# Antibody variants against 7,8-dihydroneopterin aldolase

Target, 7,8-dihydroneopterin aldolase from Ferrovibrio: MTIHDRARAAWAEIPVPAITEASRPARRVFVRDLLLDALIGVYPEELTRAQKVLINMDLWVAETPGQPPRSYAEVVCYDNLVQRTKALLAEGHVGLVETLAERLAGLCLDDPRVLRTRVRVEKPDAIAEAAGVGVEIERRRG

Starting Fv, with heavy (HC) and light (LC) chains each numbered sequentially: VH: EVQLVQSGPELKKPGASVKVSCKASGYNITNHLMNWVRQAPGQGLEWMGWIFKALGEKTYADDFKGRFVFSLDTSVSTAYLQISSLKAEDTAVYYCERIGLITNWGQGTLVTVSS VL: DIQVTQSPSSLSASVGDRVTITCITSTDIKDVLNWYQQKPGKVPKLLISGASSLQPGVPSRFSGSGSGTDFTLTISSLQPEDVATYYCLQTREHPFTFGQGTKVEIK

Modelled complex:
């Protein structure tokens, strides 16, 4: 191997910059202002009655370059996400809004095409002076 | 579907003990609060307390602290109410009540305490 | 403990009548009050939670109102199947406390 061959090999080894998560083509799929009954919280009145929770879920979904989706199987299904959210709330009592937000983020990330999610969970009736109180989290794949 | 099936009626003498069972099906008893409610013959409903496995907690109304013990056996999906040192005034129907988005009741267990 | 006083203790009304049952609490419980129906020989059934929220499957002739210390259960047009004893329950604070009940009968 000549010195020229080693120099050419070194140049060929220069990596092309990888597309980062922030630069990937992505579609935002969302569920806005989903209002459901939940058993949530730890105060006595919360332990024995359902209350409204207001849920917002944003999903940044990787796109297939150059092609729109051709079938239902190629899109992230927000109806399935809503049904799974309802099923999760029906499983039982959730102690904290933070816990519900983490579990919902997990549901969002179950689809491997979802790169990032933002989940907000609010109790609109918990404090009379406030329109709502709650938590918002953001989670990424990886 | 959620069902709560309680054990059958009990006839006991004063000083004895009884263990009422409430077998749950159609849901995970760990994740839901279980109330116990008493109704003496011809009387109104009386809240006894609750047990909630997921929080690791029990709460008893004052009149039921001591002789009354709530427990769960998750391996057989069953809640229990044990009453020790039975007294005549313990004669009542005892209900289990599951707190969910839809609330469910057991059918009740009559415990009769007489000499 | 929060005292819950229910009135009347019994009432008798004709089919089609408007029936009103009240619960008064010794302290402000916001809207944290439930209503239960117990038909003769049957187990109790939750009708209304949070003072005014009807449970699924409960007929629309049932309604609840009130907050603070004064609460009302209304049956807008009494039906034969509504013969029962009705109870309110406060769950604002432990110990939870039932009203003493209101027996509703048909004339």
């Amino acid at each position: 191997m000549t010195i020229h061959d080693r120099a050419r090999a070194a140049w060929a080894e220069i990596p092309v910059p990888a597309i980062t998560e922030a630069s990937r083509p992505a579609r935002r799929v969302f569920v806005r202002d989903l209002l459901l009954d939940a058993l949530i919280g730890v105060y006595p009145e919360e332990l024995t009655r359902a209350q409204k929770v207001l849920i917002n879920m944003d999903l940044w979904v990787a796109e297939t370059p150059g092609q729109p989706p051709r079938s239902y199987a190629e899109v992230v299904c927000y109806d399935n996400l809503v049904q799974r959210t309802k099923a999760l709330l029906a499983e039982g009592h959730v102690g904290l809004v933070e816990t519900l937000a983490e579990r919902l983020a997990g549901l969002c990330l179950d689809d491997p095409r979802v790169l990032r999610t933002r989940v907000r969970v609010e109790k609109p009736d918990a404090i009379a002076e406030a329109a709502g109180v709650g938590v918002e989290i953001e989670r990424r794949r990886g | 579907e959620v069902q709560l099936v309680q054990s059958g009626p009990e006839l006991k003498k004063p000083g004895a003990s009884v263990k009422v069972s409430c077998k749950a099906s159609g849901y995970n008893i760990t994740n839901h609060l279980m109330n116990w409610v008493r109704q003496a013959p011809g009387q109104g409903l009386e809240w006894m307390g609750w047990i909630f496995k997921a929080l690791g907690e029990k709460t008893y109304a004052d009149d039921f602290k001591g002789r009354f013990v709530f427990s769960l056996d998750t391996s057989v999906s069953t809640a229990y109410l044990q009453i020790s040192s039975l007294k005549a005034e313990d004669t009542a129907v005892y209900y289990c009540e599951r707190i969910g988005l839809i609330t469910n009741w057991g059918q009740g267990t009559l415990v009769t305490v007489s000499s | 403990d929060i005292q819950v006083t229910q009135s009347p203790s019994s009432l008798s009304a004709s089919v089609g009548d408007r029936v009103t049952i009240t619960c008064i609490t010794s302290t402000d419980i916001k809207d944290v009050l439930n209503w239960y129906q117990q038909k003769p020989g049957k187990v109790p059934k939750l009708l209304i939670s949070g003072a005014s929220s009807l449970q699924p499957g409960v007929p629309s002739r049932f309604s609840g109102s009130g907050s603070g210390t004064d609460f009302t259960l209304t049956i807008s047009s009494l039906q034969p199947e509504d013969v029962a004893t009705y109870y309110c329950l406060q769950t604002r604070e432990h110990p939870f406390t039932f009203g003493q009940g209101t027996k509703v009968e048909i004339k």

All structures and binding changes described here were computed, not measured.

## The heavy-chain loops

The first variant combined HC L33R+G100T. HC L33 had packed against target L47, while HC G100 grazed target L39. The pair was predicted to be very harmful. No reliable complex emerged, perhaps because a charged side chain suited the hydrophobic L47 poorly.

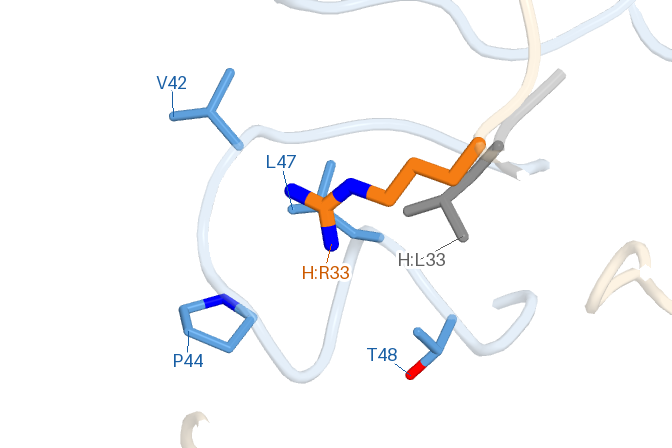
HC L33R overlaid on the earlier pose near target P44, L47 and T48, with the old side chain gray, the new orange and target residues blue. These views use one predicted model apiece and draw its polar contacts as dashes; the text goes by what most predictions agree on, which may be fewer bonds.

HC F52P+L101Y replaced a ring lying against target L47 and H93 and a leucine touching target D37, A38 and A90. The prediction was strongly harmful, with no dependable pose. Proline may have distorted CDR-H2.

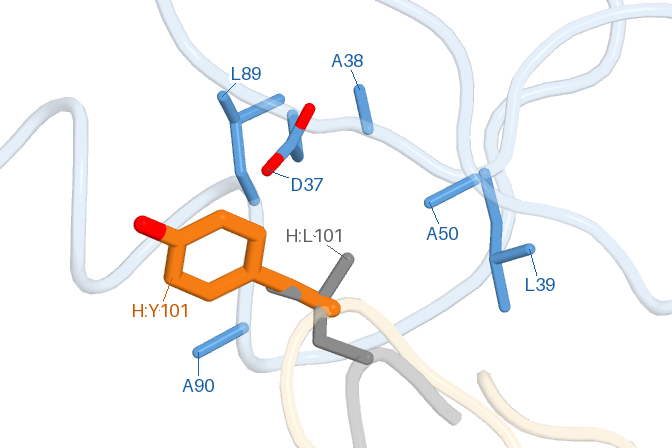
HC L101Y beside target D37, A38, L39 and A90.

HC N31D+L101E with LC D31S altered that same leucine, a backbone partner of target H93 and a salt bridge to target R49, respectively. Together they were predicted to be very harmful. The pose became uncertain, plausibly because glutamate approached the acidic target D37 while R49 lost its counter-charge.

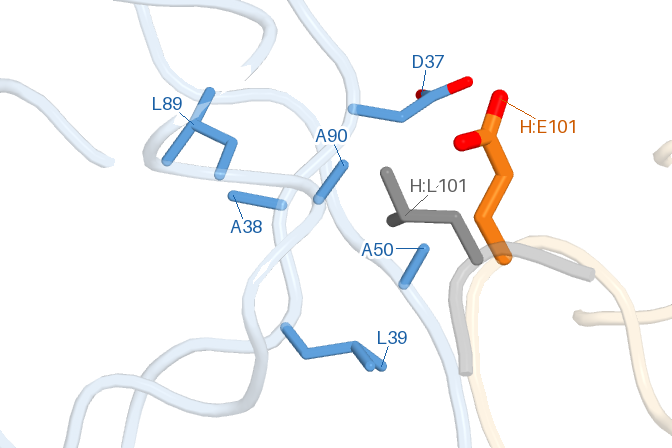
HC L101E overlaid on the earlier pose near target D37, A38 and A90.

HC L101Y returned with LC R92K, at an arginine that had paired with target E45. This combination was predicted to be helpful and became the incumbent. Lysine kept the salt bridge, while tyrosine packed against target A38, L39, A50 and L89 and hydrogen-bonded to the L39 and L89 backbones. These added contacts probably explained the gain, and cast suspicion on proline in the earlier pairing.

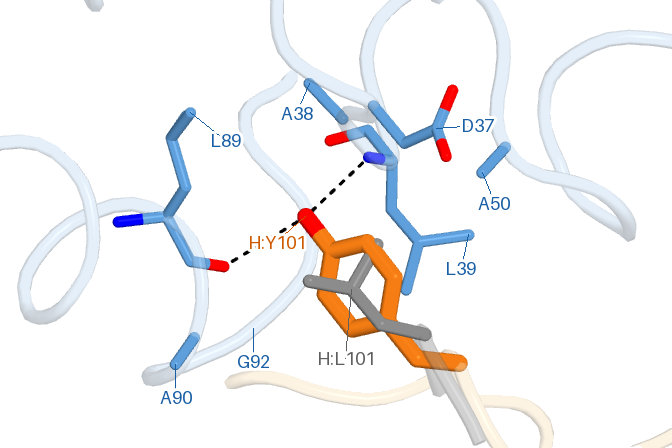
HC L101Y among target A38, L39, A50 and L89.

HC H32L+F52K+Y101G replaced that tyrosine, the ring against target L47 and H93, and a histidine resting on target G92. The computed effect was severely harmful, and the antibody could not be placed reliably. Stripping three rings presumably removed too much packing.

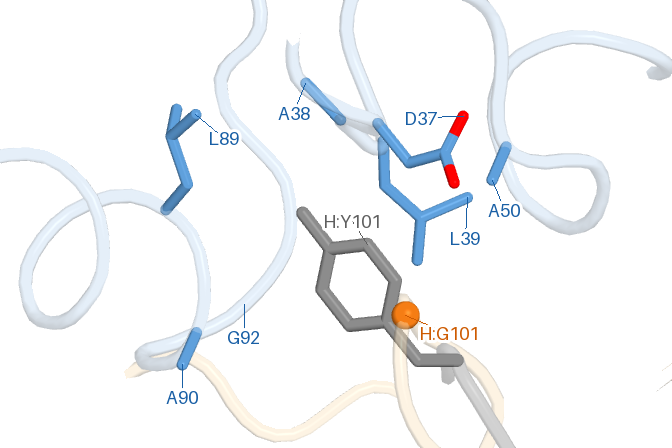
HC Y101G near target A38, L39, A50 and L89.

## The surface around target P44–R49

LC D31L+V32L+H94K changed residues that had contacted target R49, E45 and P44, respectively. The variant was predicted to be very harmful. LC L32 and K94 kept their packing partners, but LC L31 made no stable contact and LC T91 lost its hydrogen bond to target T48. The missing polar interactions likely outweighed new packing by HC W50.

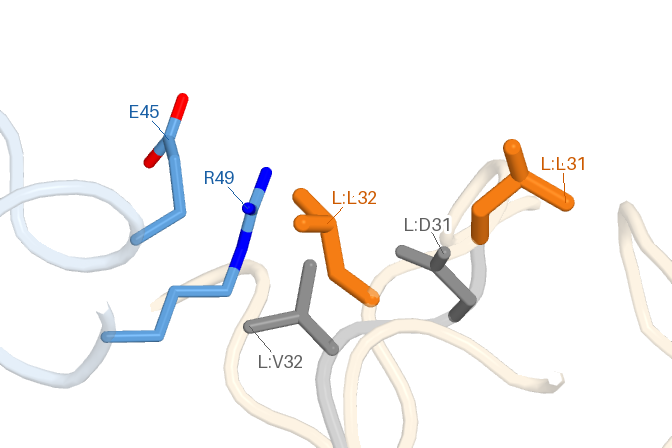
LC V32L+D31L beside target E45 and R49.

HC L33A+F52Y altered two residues that had packed against target L47, the latter also touching target H93. Modelling marked them as highly harmful and gave no trustworthy pose. Alanine may have left L47 poorly covered, or the added hydroxyl may have fitted badly.

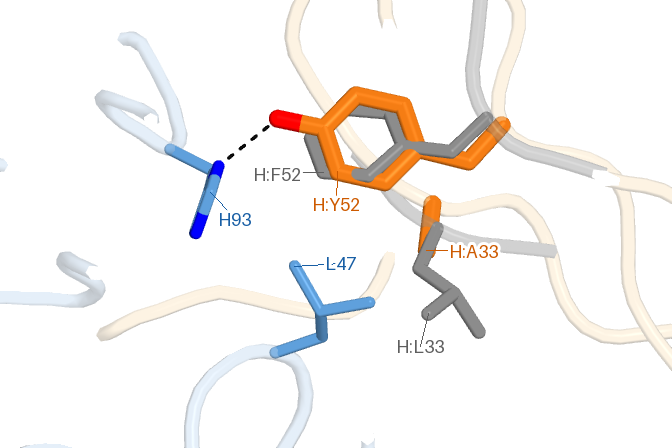
HC F52Y+L33A near target L47 and H93.

HC N31S+Y101W with LC D31Y changed the backbone partner of target H93, the tyrosine bonded to target L39 and L89, and the aspartate paired with target R49. This set was predicted to be harmful. Serine added a hydrogen bond to the target E91 backbone, but tryptophan kept only the L89 bond, and LC Y31 merely packed against R49. Those losses, with HC F52 leaving target L47, probably dominated.

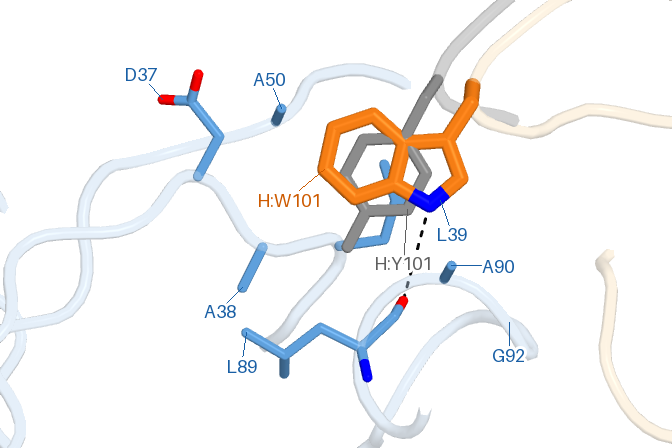
HC Y101W among target D37, A38, L39, A50 and L89.

HC F52V with LC D31F replaced the ring against target L47 and H93 and the acid facing target R49. The predicted result was very harmful, without a credible pose. Valine offered less reach and phenylalanine no charge, either of which could have mattered.

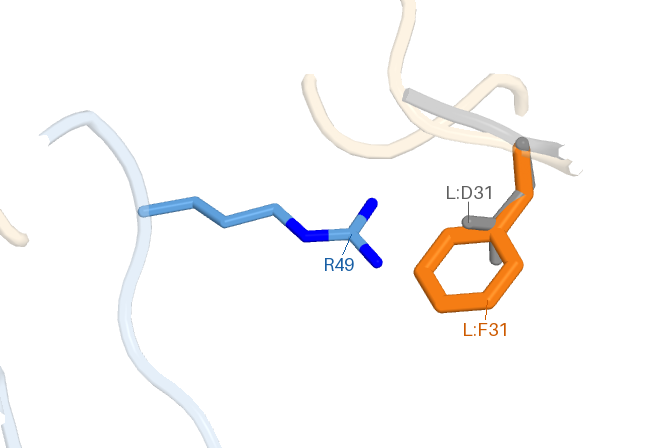
LC D31F overlaid on the earlier pose beside target R49.

LC E93G+H94W changed one residue that grazed target P44 and another that packed against it. They were predicted to be markedly harmful. Tryptophan reached target L47 as well as P44, but HC Y101 traded its hydrogen bonds to target L39 and L89 for ones to D37 and A38. The bulkier ring may have shifted the antibody.

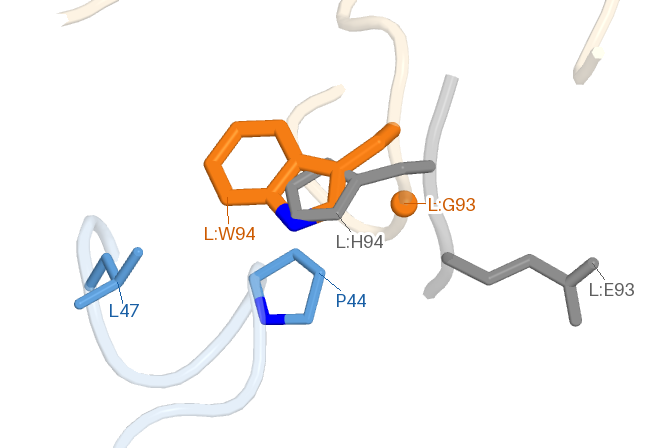
LC H94W+E93G near target P44 and L47.

## Contacts with target H93, E45 and R49

HC N31K+F52L changed two neighbors of target H93, one bonded through its backbone and the other also packed against target L47. Predicted to be helpful, this variant became the incumbent. Lysine retained the backbone bond but sat near the like-charged target R103, leucine touched only H93, and HC Y101 gained packing against target D37. These contacts did not clearly explain the improvement.

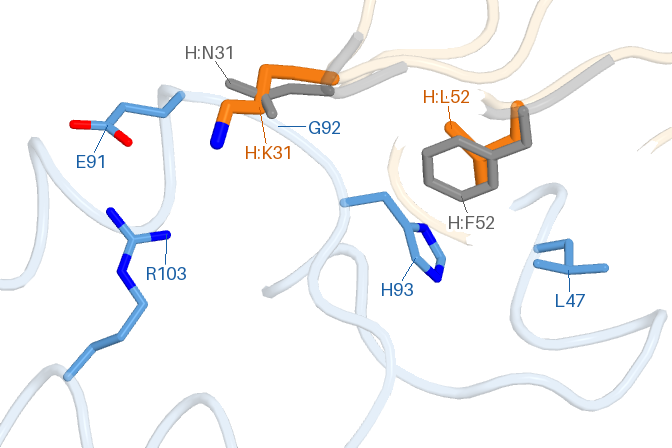
HC N31K+F52L near target L47, E91, H93 and R103.

HC L52G with LC D31E+V32K altered residues touching target H93, R49 and E45, respectively. The trio was predicted to be very harmful and yielded no reliable placement. Glycine removed a packing side chain, and lysine may have been repelled by R49, although glutamate preserved the negative charge.

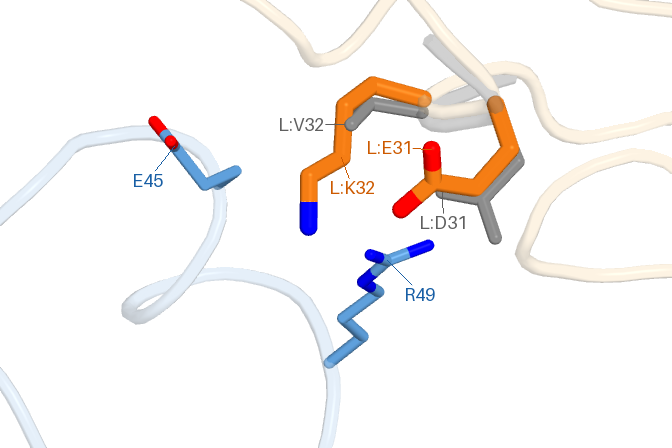
LC V32K+D31E overlaid on the earlier pose near target E45 and R49.

In LC V32T+G50S+F96Y, the valine had packed against target E45, the glycine had brushed target R49, and the phenylalanine had contacted target P44 and T48. The model rated the set helpful, making it the incumbent. Serine hydrogen-bonded to R49, and tyrosine added a bond to the P44 backbone while keeping the ring's packing. These bonds probably outweighed the fainter contact of LC T32 and the loss of LC T91's contacts with T48.

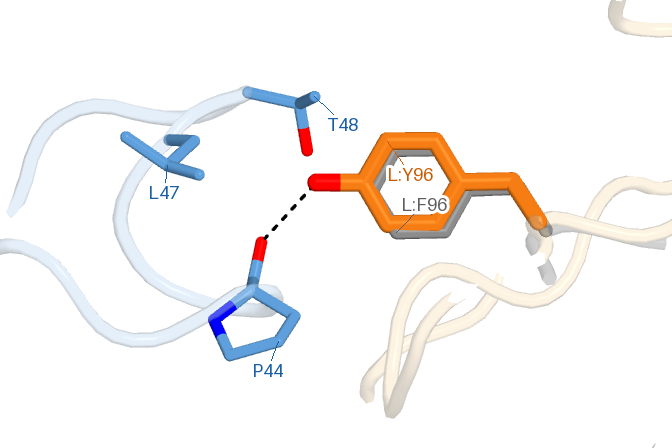
LC F96Y beside target P44, L47 and T48.

## CDR-H3, CDR-L3 and their neighbors

HC I99A with LC E93D shortened a residue packed against target T48 and one skimming target P44. The pair was predicted to be harmless but no better, so the incumbent stayed. Alanine still touched T48, now joined by HC L33, which perhaps offset LC T91 losing its backbone bond to target E45.

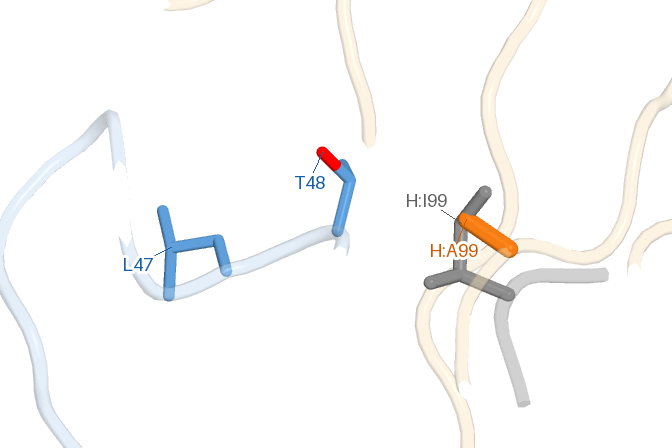
HC I99A near target L47 and T48.

HC Y101L with LC K92R restored two starting residues, replacing the tyrosine bonded to target L39 and L89 and the lysine paired with target E45. The reversion was predicted to be harmful. Arginine kept the salt bridge, whereas leucine lost both hydrogen bonds and the packing against target A50 and L89. This again pointed to tyrosine, though it was never tested alone.

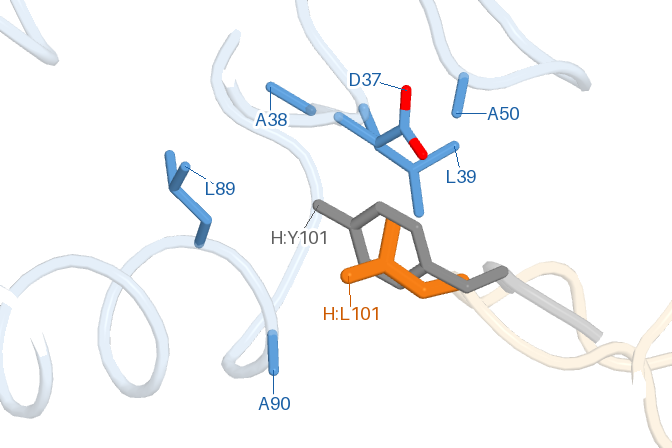
HC Y101L among target D37, A38, L39, A50 and L89.

HC A54T with LC T91S changed a residue at the fringe of target H93 and one bonded through its backbone to target E45. The computed effect was harmless, with no real gain, and the incumbent remained. Both contacts persisted, as expected for a peripheral position and a main-chain bond.

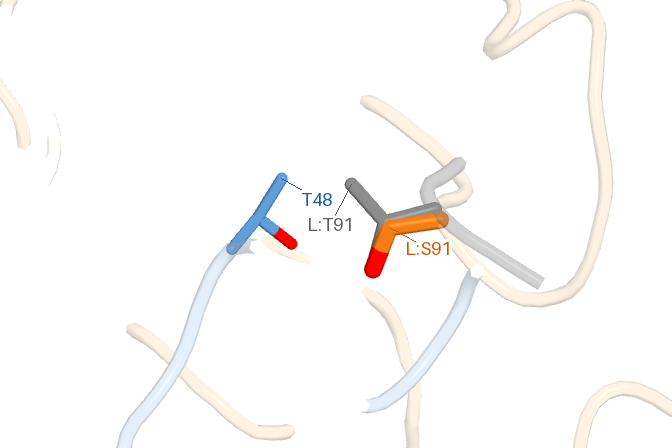
LC T91S beside target T48.

## What the predictions favored

The best design carried HC N31K+F52L+L101Y and LC V32T+G50S+R92K+F96Y. It was predicted to bind far better than the starting antibody, with a confidently modelled interface.

Best design: VH: EVQLVQSGPELKKPGASVKVSCKASGYNITKHLMNWVRQAPGQGLEWMGWILKALGEKTYADDFKGRFVFSLDTSVSTAYLQISSLKAEDTAVYYCERIGYITNWGQGTLVTVSS VL: DIQVTQSPSSLSASVGDRVTITCITSTDIKDTLNWYQQKPGKVPKLLISSASSLQPGVPSRFSGSGSGTDFTLTISSLQPEDVATYYCLQTKEHPYTFGQGTKVEIK

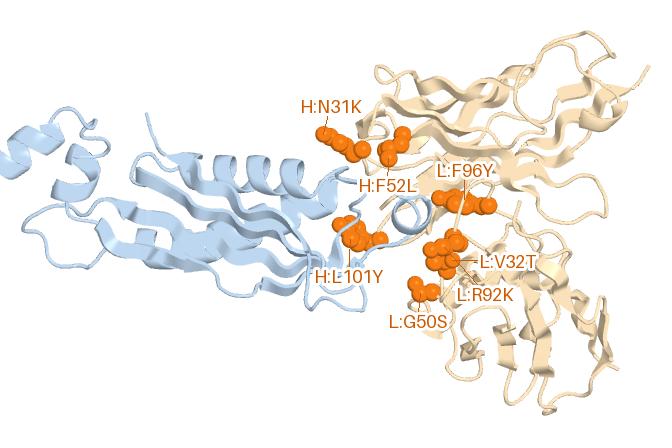
The whole final complex, with the target pale blue, the antibody pale orange and side chains differing from the start as orange spheres.

Because mutations always came in groups, individual preferences remained inferences. The predictions favored tyrosines that both packed and reached target backbone: HC Y101 at L39 and L89, and LC Y96 at P44. They also favored matching the target's charges, with LC D31 and the hydroxyl of LC S50 facing R49, and a basic residue at LC 92 facing E45.

Hydrophobic cover came from HC L33 and W50 on target L47 and from HC L52 on target H93, while HC H32 and LC H94 packed against target G92 and P44. HC 31 and LC 91 supplied backbone bonds and tolerated some side-chain change, and HC 99 accepted alanine.

The predictions argued against replacing LC D31 or HC L33, since every variant that did so fared worse. They also disfavored combinations placing tryptophan or lysine at LC 94, glutamate, glycine or tryptophan at HC 101, or any tested residue other than leucine or phenylalanine at HC 52.